Researcher: This site on D-aminoacyl-tRNA deacylase mixes acidic and basic side chains with small hydrophobic patches and exposed backbone. A binder has to cover the greasy parts while compensating polar groups for the water they lose.

The target sequence is MKAVVTRVRSASVVVDDSVVGSIPDSDVGGLLVLIGVATGDTSATARAMAEKLARLRIFEGSTADGRPTEVSALDVDAPMLVVSQFTLMGDTSHGRRPSWSAAAKPAEAEPIFNACVEELRDRGLSVDTGVFGAYMAVESVNDGPFTVLVDIPSGDRS

The starting nanobody is QVQLVESGGGSVQAGGSLRLSCAASGYIPSIHSIAWFRQAPGKGDERVAVILIKEDIINYADSVKGRFTISQDNAKNTVYLQMNSLKPEDTALYYCASKQEDESGKATYNWGQGTQVTVSS

Predicted starting complex, target first:
């Protein structure tokens, strides 16, 4: 399972001219998370991804004596917008056309994607999503240079 | 189970100061953080400050940076909010909340009942 995680001031997902999920503009902002589900990912993979996403320290904090430090989305209750994007599983190592064979098929991917979202919600995070399988327009404003790649390898190929 | 009791609210003139206390009973090692929230009349809740108990790491809302200070006294199981340079827009019900995590990482929240702060012009 792969994710692209961006710290954003705001983000939204639009389907058929309607906003279906968002992070409103705020001081904390939030995380825009694009997720690709790989063939062989399981609910355990989804749980590991959710743990990583919740605790990734890319928000601003301070020590008691006022020195800058980092905190997680979980620490500051930052909202997330989590969007399925199977093309993250694209292999670009050969030629000019990506190979998508590492991506789980929609029927396999959707339950695992939903398990990741539910694990984040169980941790107390506010999580919006897009519409799985829809053509989605994703809008966002980056909050500085924080875009991070997260790769949780599949431990199971059954 | 964690129980939270707020104190220190009251009425003050603009420019004044107040110190709020959030006393935790049943304080357990599972407490991750304690936060201060406020609810102004006709408005939604705003998180004004949070402290990570074990790490002593802090985050403030922009609306209170430089005026409010969150701190803790672990010997008393108490978190404080020092509020300086108070403005009429700081008028709200102030309450604290604790976040606990179980071994699976699932969060449980506990809320205090709040203490009223009123800032007059």
């Amino acid at each position: 399972m792969k994710a692209v995680v961006t710290r954003v001031r705001s983000a939204s997902v639009v389907v058929d001219d309607s906003v279906v999920g968002s992070i409103p503009d705020s001081d904390v902002g939030g995380l825009l998370v694009l997720i690709g589900v790989a063939t062989g990912d399981t609910s355990a993979t989804a749980r590991a991804m959710a743990e990583k996403l919740a605790r990734l320290r890319i928000f601003e904090g301070s020590t008691a004596d006022g020195r800058p430090t980092e905190v997680s989305a979980l620490d500051v209750d930052a909202p997330m917008l989590v969007v399925s994007q199977f093309t993250l599983m694209g292999d670009t190592s050969h030629g000019r056309r990506p190979s998508w064979s590492a991506a789980a098929k929609p029927a396999e991917a959707e339950p695992i994607f939903n398990a990741c979202v539910e694990e984040l919600r169980d941790r107390g995070l506010s999580v919006d999503t897009g519409v799985f399988g829809a053509y989605m327009a994703v809008e966002s404003v980056n909050d500085g240079p924080f875009t991070v790649l997260v790769d949780i390898p599949s431990g199971d190929r059954s | 189970q964690v129980q939270l009791v707020e104190s220190g609210g009251g009425s003050v003139q603009a420019g004044g100061s107040l110190r709020l206390s959030c006393a935790a009973s049943g304080y357990i090692p599972s407490i991750h953080s304690i936060a201060w929230f406020r609810q102004a009349p006709g408005k939604g809740d705003e998180r004004v400050a949070v402290i990570l108990i074990k790490e002593d790491i802090i985050n403030y809302a922009d609306s209170v940076k430089g005026r409010f200070t969150i701190s803790q006294d672990n010997a008393k199981n108490t978190v404080y909010l020092q509020m300086n340079s108070l403005k009429p827009e700081d008028t709200a019900l102030y309450y604290c909340a604790s976040k606990q995590e179980d071994e699976s990482g699932k969060a449980t929240y506990n809320w205090g009942q709040g203490t009223q702060v009123t800032v007059s012009s």

How should I read the comparisons?

Modeller: All structures and outcomes here are computed, not measured. Each candidate is made from, and compared with, the best design so far, called the reference. Numbering runs sequentially along each chain, without an antibody scheme.

Researcher: What does Y109E do in the binder's CDR3?

Modeller: Predicted affinity is about unchanged, so the starting design remains the reference. Y109 only grazes target D77, R123 and G124, and glutamate finds no lasting partner. There seems to be little to lose in this exchange.

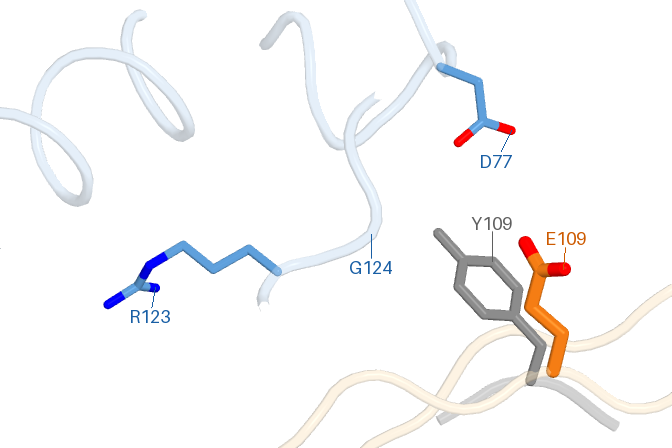
Y109E is shown near target D77, R123 and G124, with the old side chain gray, the new one orange and target residues blue. Only one of the repeated predictions is pictured each time, with dashes for its possible hydrogen bonds; the text goes by what most predictions agree on, which may be fewer bonds.

Researcher: And I57K in CDR2 with G105E in CDR3?

Modeller: Predicted affinity falls sharply. In the reference, I57 rests against target T69, while G105 skims target R55 and R123. The candidate cannot be placed reliably, so contacts cannot tell us which new charge matters.

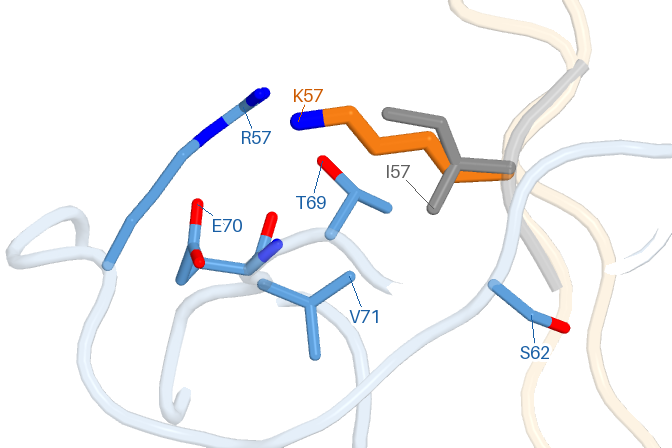
I57K is overlaid on the reference pose beside target R57, T69 and V71.

Researcher: What about I57T alone?

Modeller: It is a poorer predicted binder. Packing shifts from target T69 to V71. Binder Y109 gains a hydrogen bond to the backbone of target G124, but binder E46 approaches the similarly charged target D27. That repulsion, or threonine's smaller hydrophobic surface, may outweigh the gain.

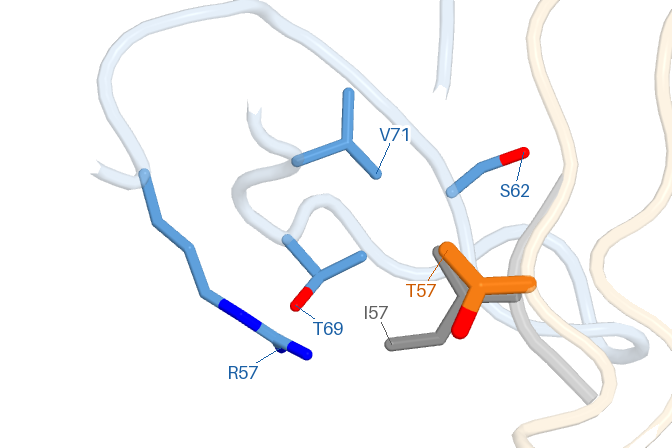
I57T appears with target S62, T69 and V71.

Researcher: How does V50Y in CDR2 fare?

Modeller: This candidate is a much poorer predicted binder. Valine scarcely reaches target D75, whereas tyrosine lies against target V76, and binder N59 loses its own packing there. Binder I57 and I58 gain contacts, so the bulky ring may be pushing the loop into a less favorable fit.

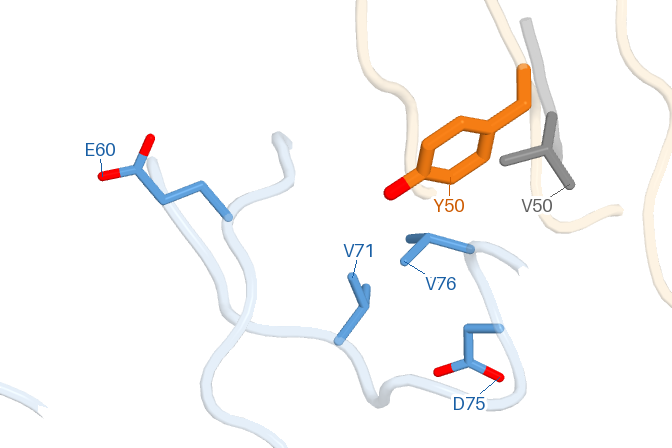
V50Y is drawn beside target D75 and V76.

Researcher: What if the binder loses a hydroxyl through Y109F?

Modeller: Predicted affinity falls. Phenylalanine settles against target G124 in place of tyrosine's glancing contacts. Since glutamate is tolerated, this position may prefer a polar tip, though the contacts alone don't explain the drop.

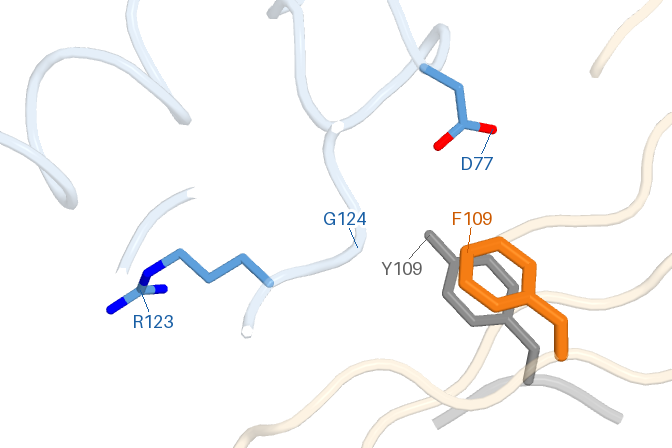
Y109F is shown with target D77, R123 and G124.

Researcher: And S104N, also in CDR3?

Modeller: Predicted affinity holds about level, and the reference stays. The backbone of S104 hydrogen-bonds to target R47, while asparagine only brushes target R47 and R123. That bond appears dispensable.

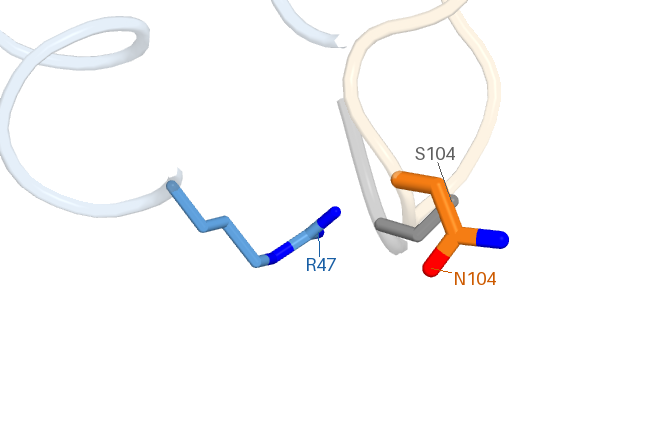
S104N appears beside target R47.

Researcher: What happens with I57L, I58G and N59L together in CDR2?

Modeller: Predicted affinity falls steeply, and no dependable pose emerges. In the reference, I57 contacts target T69, I58 pairs backbone to backbone with target S62, and N59 bonds to the backbone of target E60 while touching V76. Glycine may loosen this stretch, and leucine lacks asparagine's amide, but the mutations' effects cannot be separated.

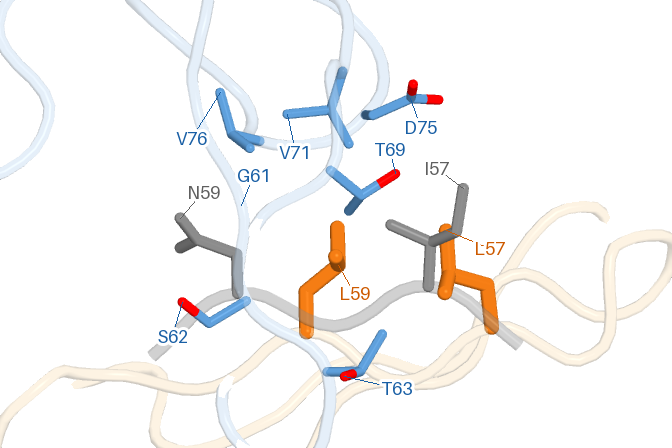
N59L and I57L are drawn with target S62, T69, V71 and V76.

Researcher: And I58P by itself?

Modeller: It makes a far poorer predicted binder, with no trustworthy placement. Proline has no backbone NH and restricts the chain's shape, so it plausibly disrupts the pairing that I58 makes with target S62.

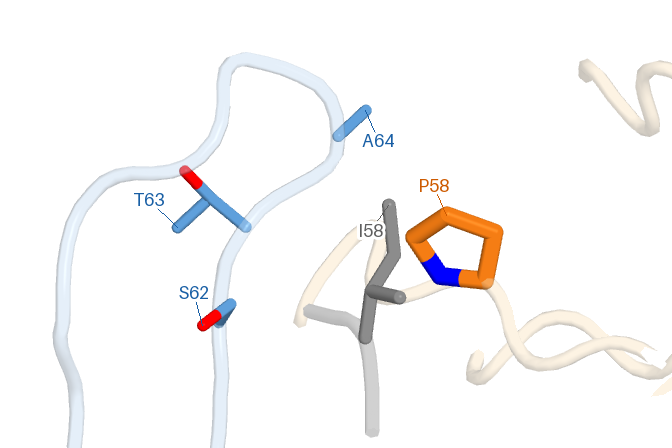
I58P is shown beside target S62, T63 and A64.

Researcher: What about D56S with I57L in the same loop?

Modeller: Predicted affinity hardly moves, so neither is kept. Serine preserves the backbone bond to target A64, leucine trades target T69 for T63 and V71, and binder K65 gains a salt bridge with target E60. Leucine's tolerance here suggests that I58G or N59L mattered more in the earlier triple mutation.

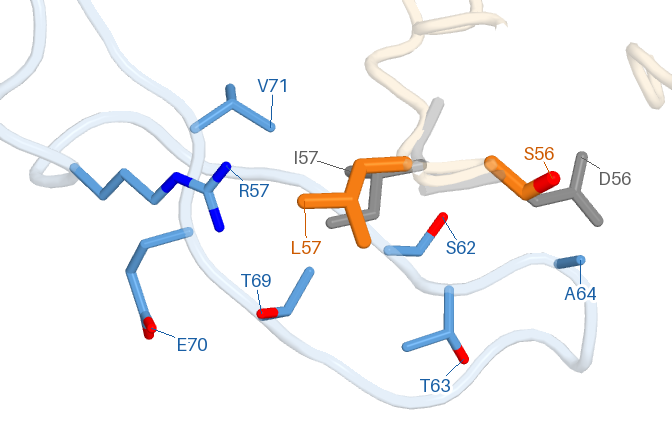
I57L and D56S appear with target T63, A64, T69 and V71.

Researcher: What does shortening a CDR2 side chain with L52V do?

Modeller: Predicted affinity rises, and this candidate becomes the reference. Valine sits against target D75 as leucine does, and binder I57 now also reaches target V71. Binder E55 loses its salt bridge to target R57, and D56 its backbone bond to target A64. The smaller residue may let the loop seat well enough to offset those losses.

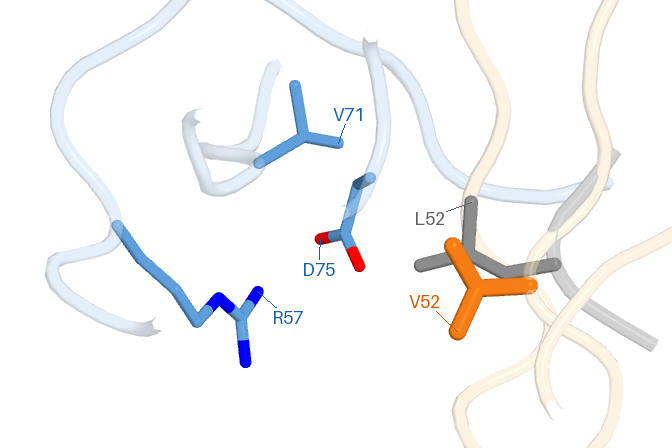
L52V is drawn near target R57, V71 and D75.

Researcher: On that background, how do H32S in CDR1 and N59S in CDR2 fare?

Modeller: There is a large fall in predicted affinity. Position 32 loses its hydrogen bond to target D75, and serine at 59 only grazes target E60 and V76, where asparagine bonds and packs. The salt bridge from binder E55 returns without rescuing the candidate. The serines are probably too short, though either could dominate the loss.

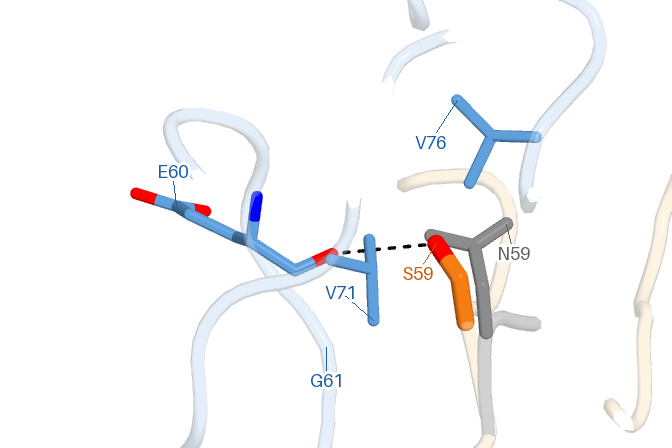
N59S is shown with target E60, G61, V71 and V76.

Researcher: And I57M with the CDR3 mutation K99E?

Modeller: The result is a much poorer predicted binder whose pose is uncertain. In the reference, I57 covers target T69 and V71, while K99 bonds to the backbone of target L74 and forms a salt bridge with D77. Reversing the charge beside that aspartate is a likely problem, but methionine may contribute.

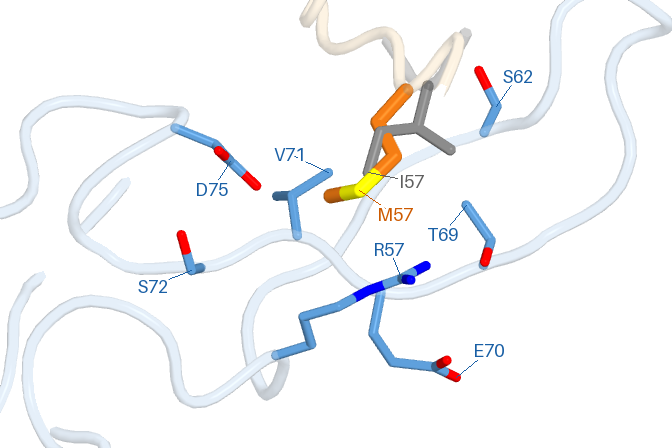
I57M is laid onto the reference pose near target T69, V71 and D75.

Researcher: What does V50S do back in CDR2?

Modeller: Predicted affinity falls a long way, and the binder has no reliable placement. V50 makes only slight contact with target D75 and V76, yet both serine and tyrosine fare badly. A compact hydrophobic residue may be needed to support the binder's own surface.

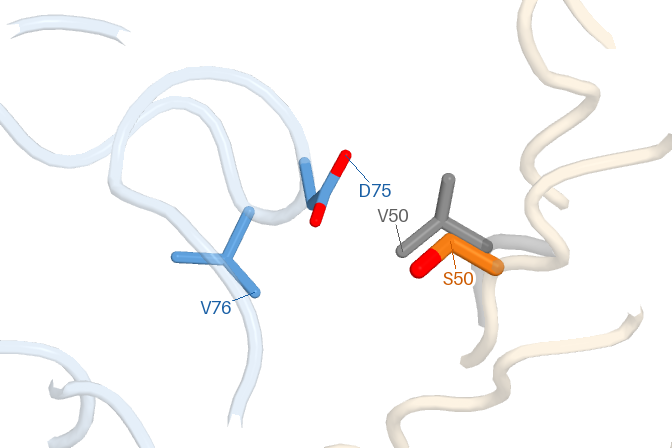
V50S appears beside target D75 and V76.

Researcher: How about S33T in CDR1 with I58A in CDR2?

Modeller: This is a better predicted binder, and both mutations join L52V in the reference. S33 has no stable target contact, while threonine just reaches target D75. Alanine keeps the backbone pairing with target S62, suggesting that isoleucine's bulk is unnecessary. Binder S104 loses its bond to target R47. Neither mutation can take the credit alone.

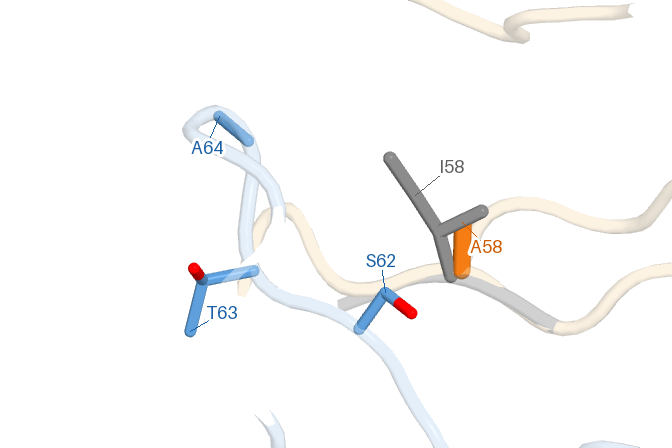
I58A is drawn with target S62, T63 and A64.

Researcher: And I57M paired with N59K?

Modeller: Predicted affinity falls heavily. Methionine still covers target T69 and V71, and lysine retains the bond to the target's E60 backbone and the contact with V76. Binder D56 even regains its bond to target A64. These contacts don't explain the loss.

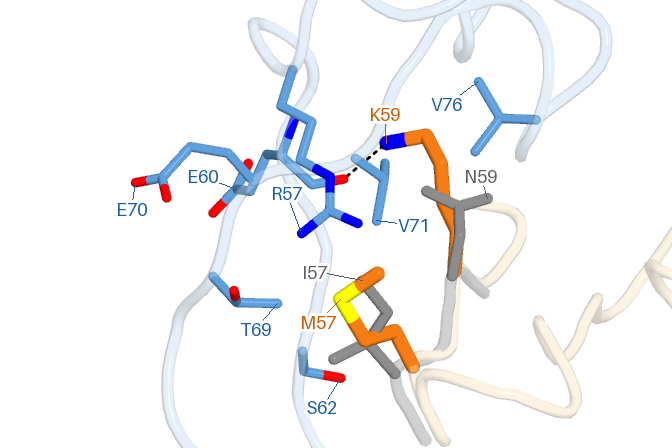
I57M and N59K are shown near target E60, T69, V71 and V76.

Researcher: What about P29D, I57V and E101L, one in each CDR?

Modeller: Predicted affinity rises, and all three enter the reference. Position 29 has no steady contact either way, and V57 keeps the packing against target T69 and V71. Position 101 exchanges salt bridges with target R55 and R123 for packing against L74.

Binder H32 also reaches L74, K99 adds a bond to the backbone of target R123, and S104 recovers its bond to target R47. Meanwhile, the binder's own R47 loses a salt bridge to target D77, and K106 leaves target D122. Burying L74 may be worth more than salt bridges that compete with water, but no candidate isolates E101L.

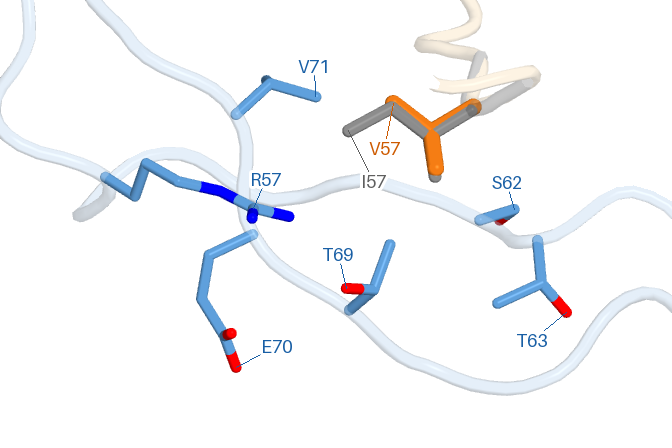
I57V appears with target T63, T69 and V71.

Researcher: What does A107L do in CDR3?

Modeller: It gives a far poorer predicted binder. Alanine pairs its backbone with target D122 and nestles against R123. Leucine touches R123 and G124 but loses the pairing. Binder K99 also loses its bond to R123, while T33 and L101 come off target D75 and L74, respectively. The larger side chain probably levers the loop away.

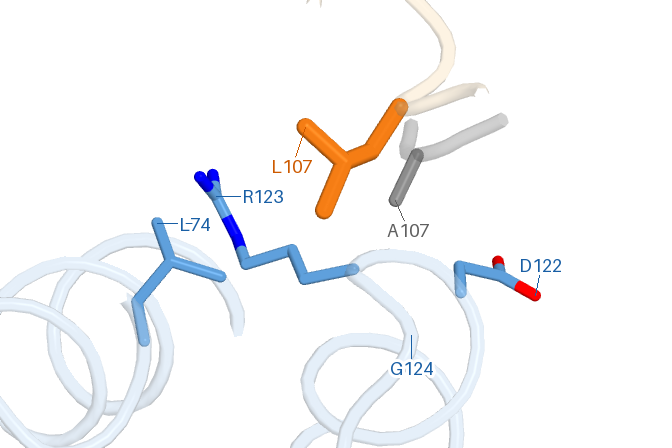
A107L is drawn beside target L74, D122, R123 and G124.

Researcher: Which design comes out best overall?

Modeller: The one carrying P29D, S33T, L52V, I57V, I58A and E101L. It is a much better predicted binder than the start, and its interface is modelled with confidence.

Its sequence is QVQLVESGGGSVQAGGSLRLSCAASGYIDSIHTIAWFRQAPGKGDERVAVIVIKEDVANYADSVKGRFTISQDNAKNTVYLQMNSLKPEDTALYYCASKQLDESGKATYNWGQGTQVTVSS

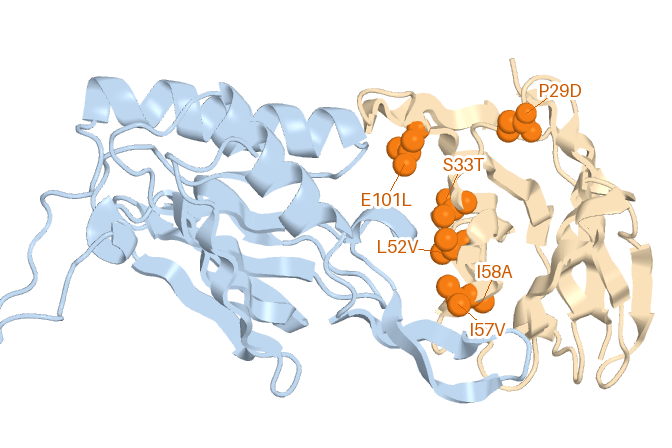
The whole final complex shows the target in pale blue and the binder in pale orange, with side chains changed from the start as orange spheres.

Researcher: So what does this target want from a binder?

Modeller: The predictions favor backbone pairing supported by compact side chains. Binder A58 pairs with target S62, and binder A107 with target D122. Modest hydrophobic residues supply the packing: V52 against target D75, V57 against target T69 and V71, and L101 against target L74, with V50 apparently acting as support.

They also favor keeping the polar partners around the target's helical stretch from L74 to D77. Binder H32 bonds to D75, with T33 packed alongside, framework R47 bonds to the backbone of V76, and K99 offers a positive charge to D77. Binder N59 links target E60 and V76, and in the final design Y109 bonds to target D77 and the backbone of G124.

They disfavor proline at binder position 58, leucine's bulk at 107, serine or tyrosine at 50, threonine at 57 and phenylalanine at 109. Replacing H32, N59 or K99 also looks risky, although that evidence comes only from combined mutations. Several other salt bridges disappear as predicted affinity rises, so close fit appears to matter more here than pairing every charge.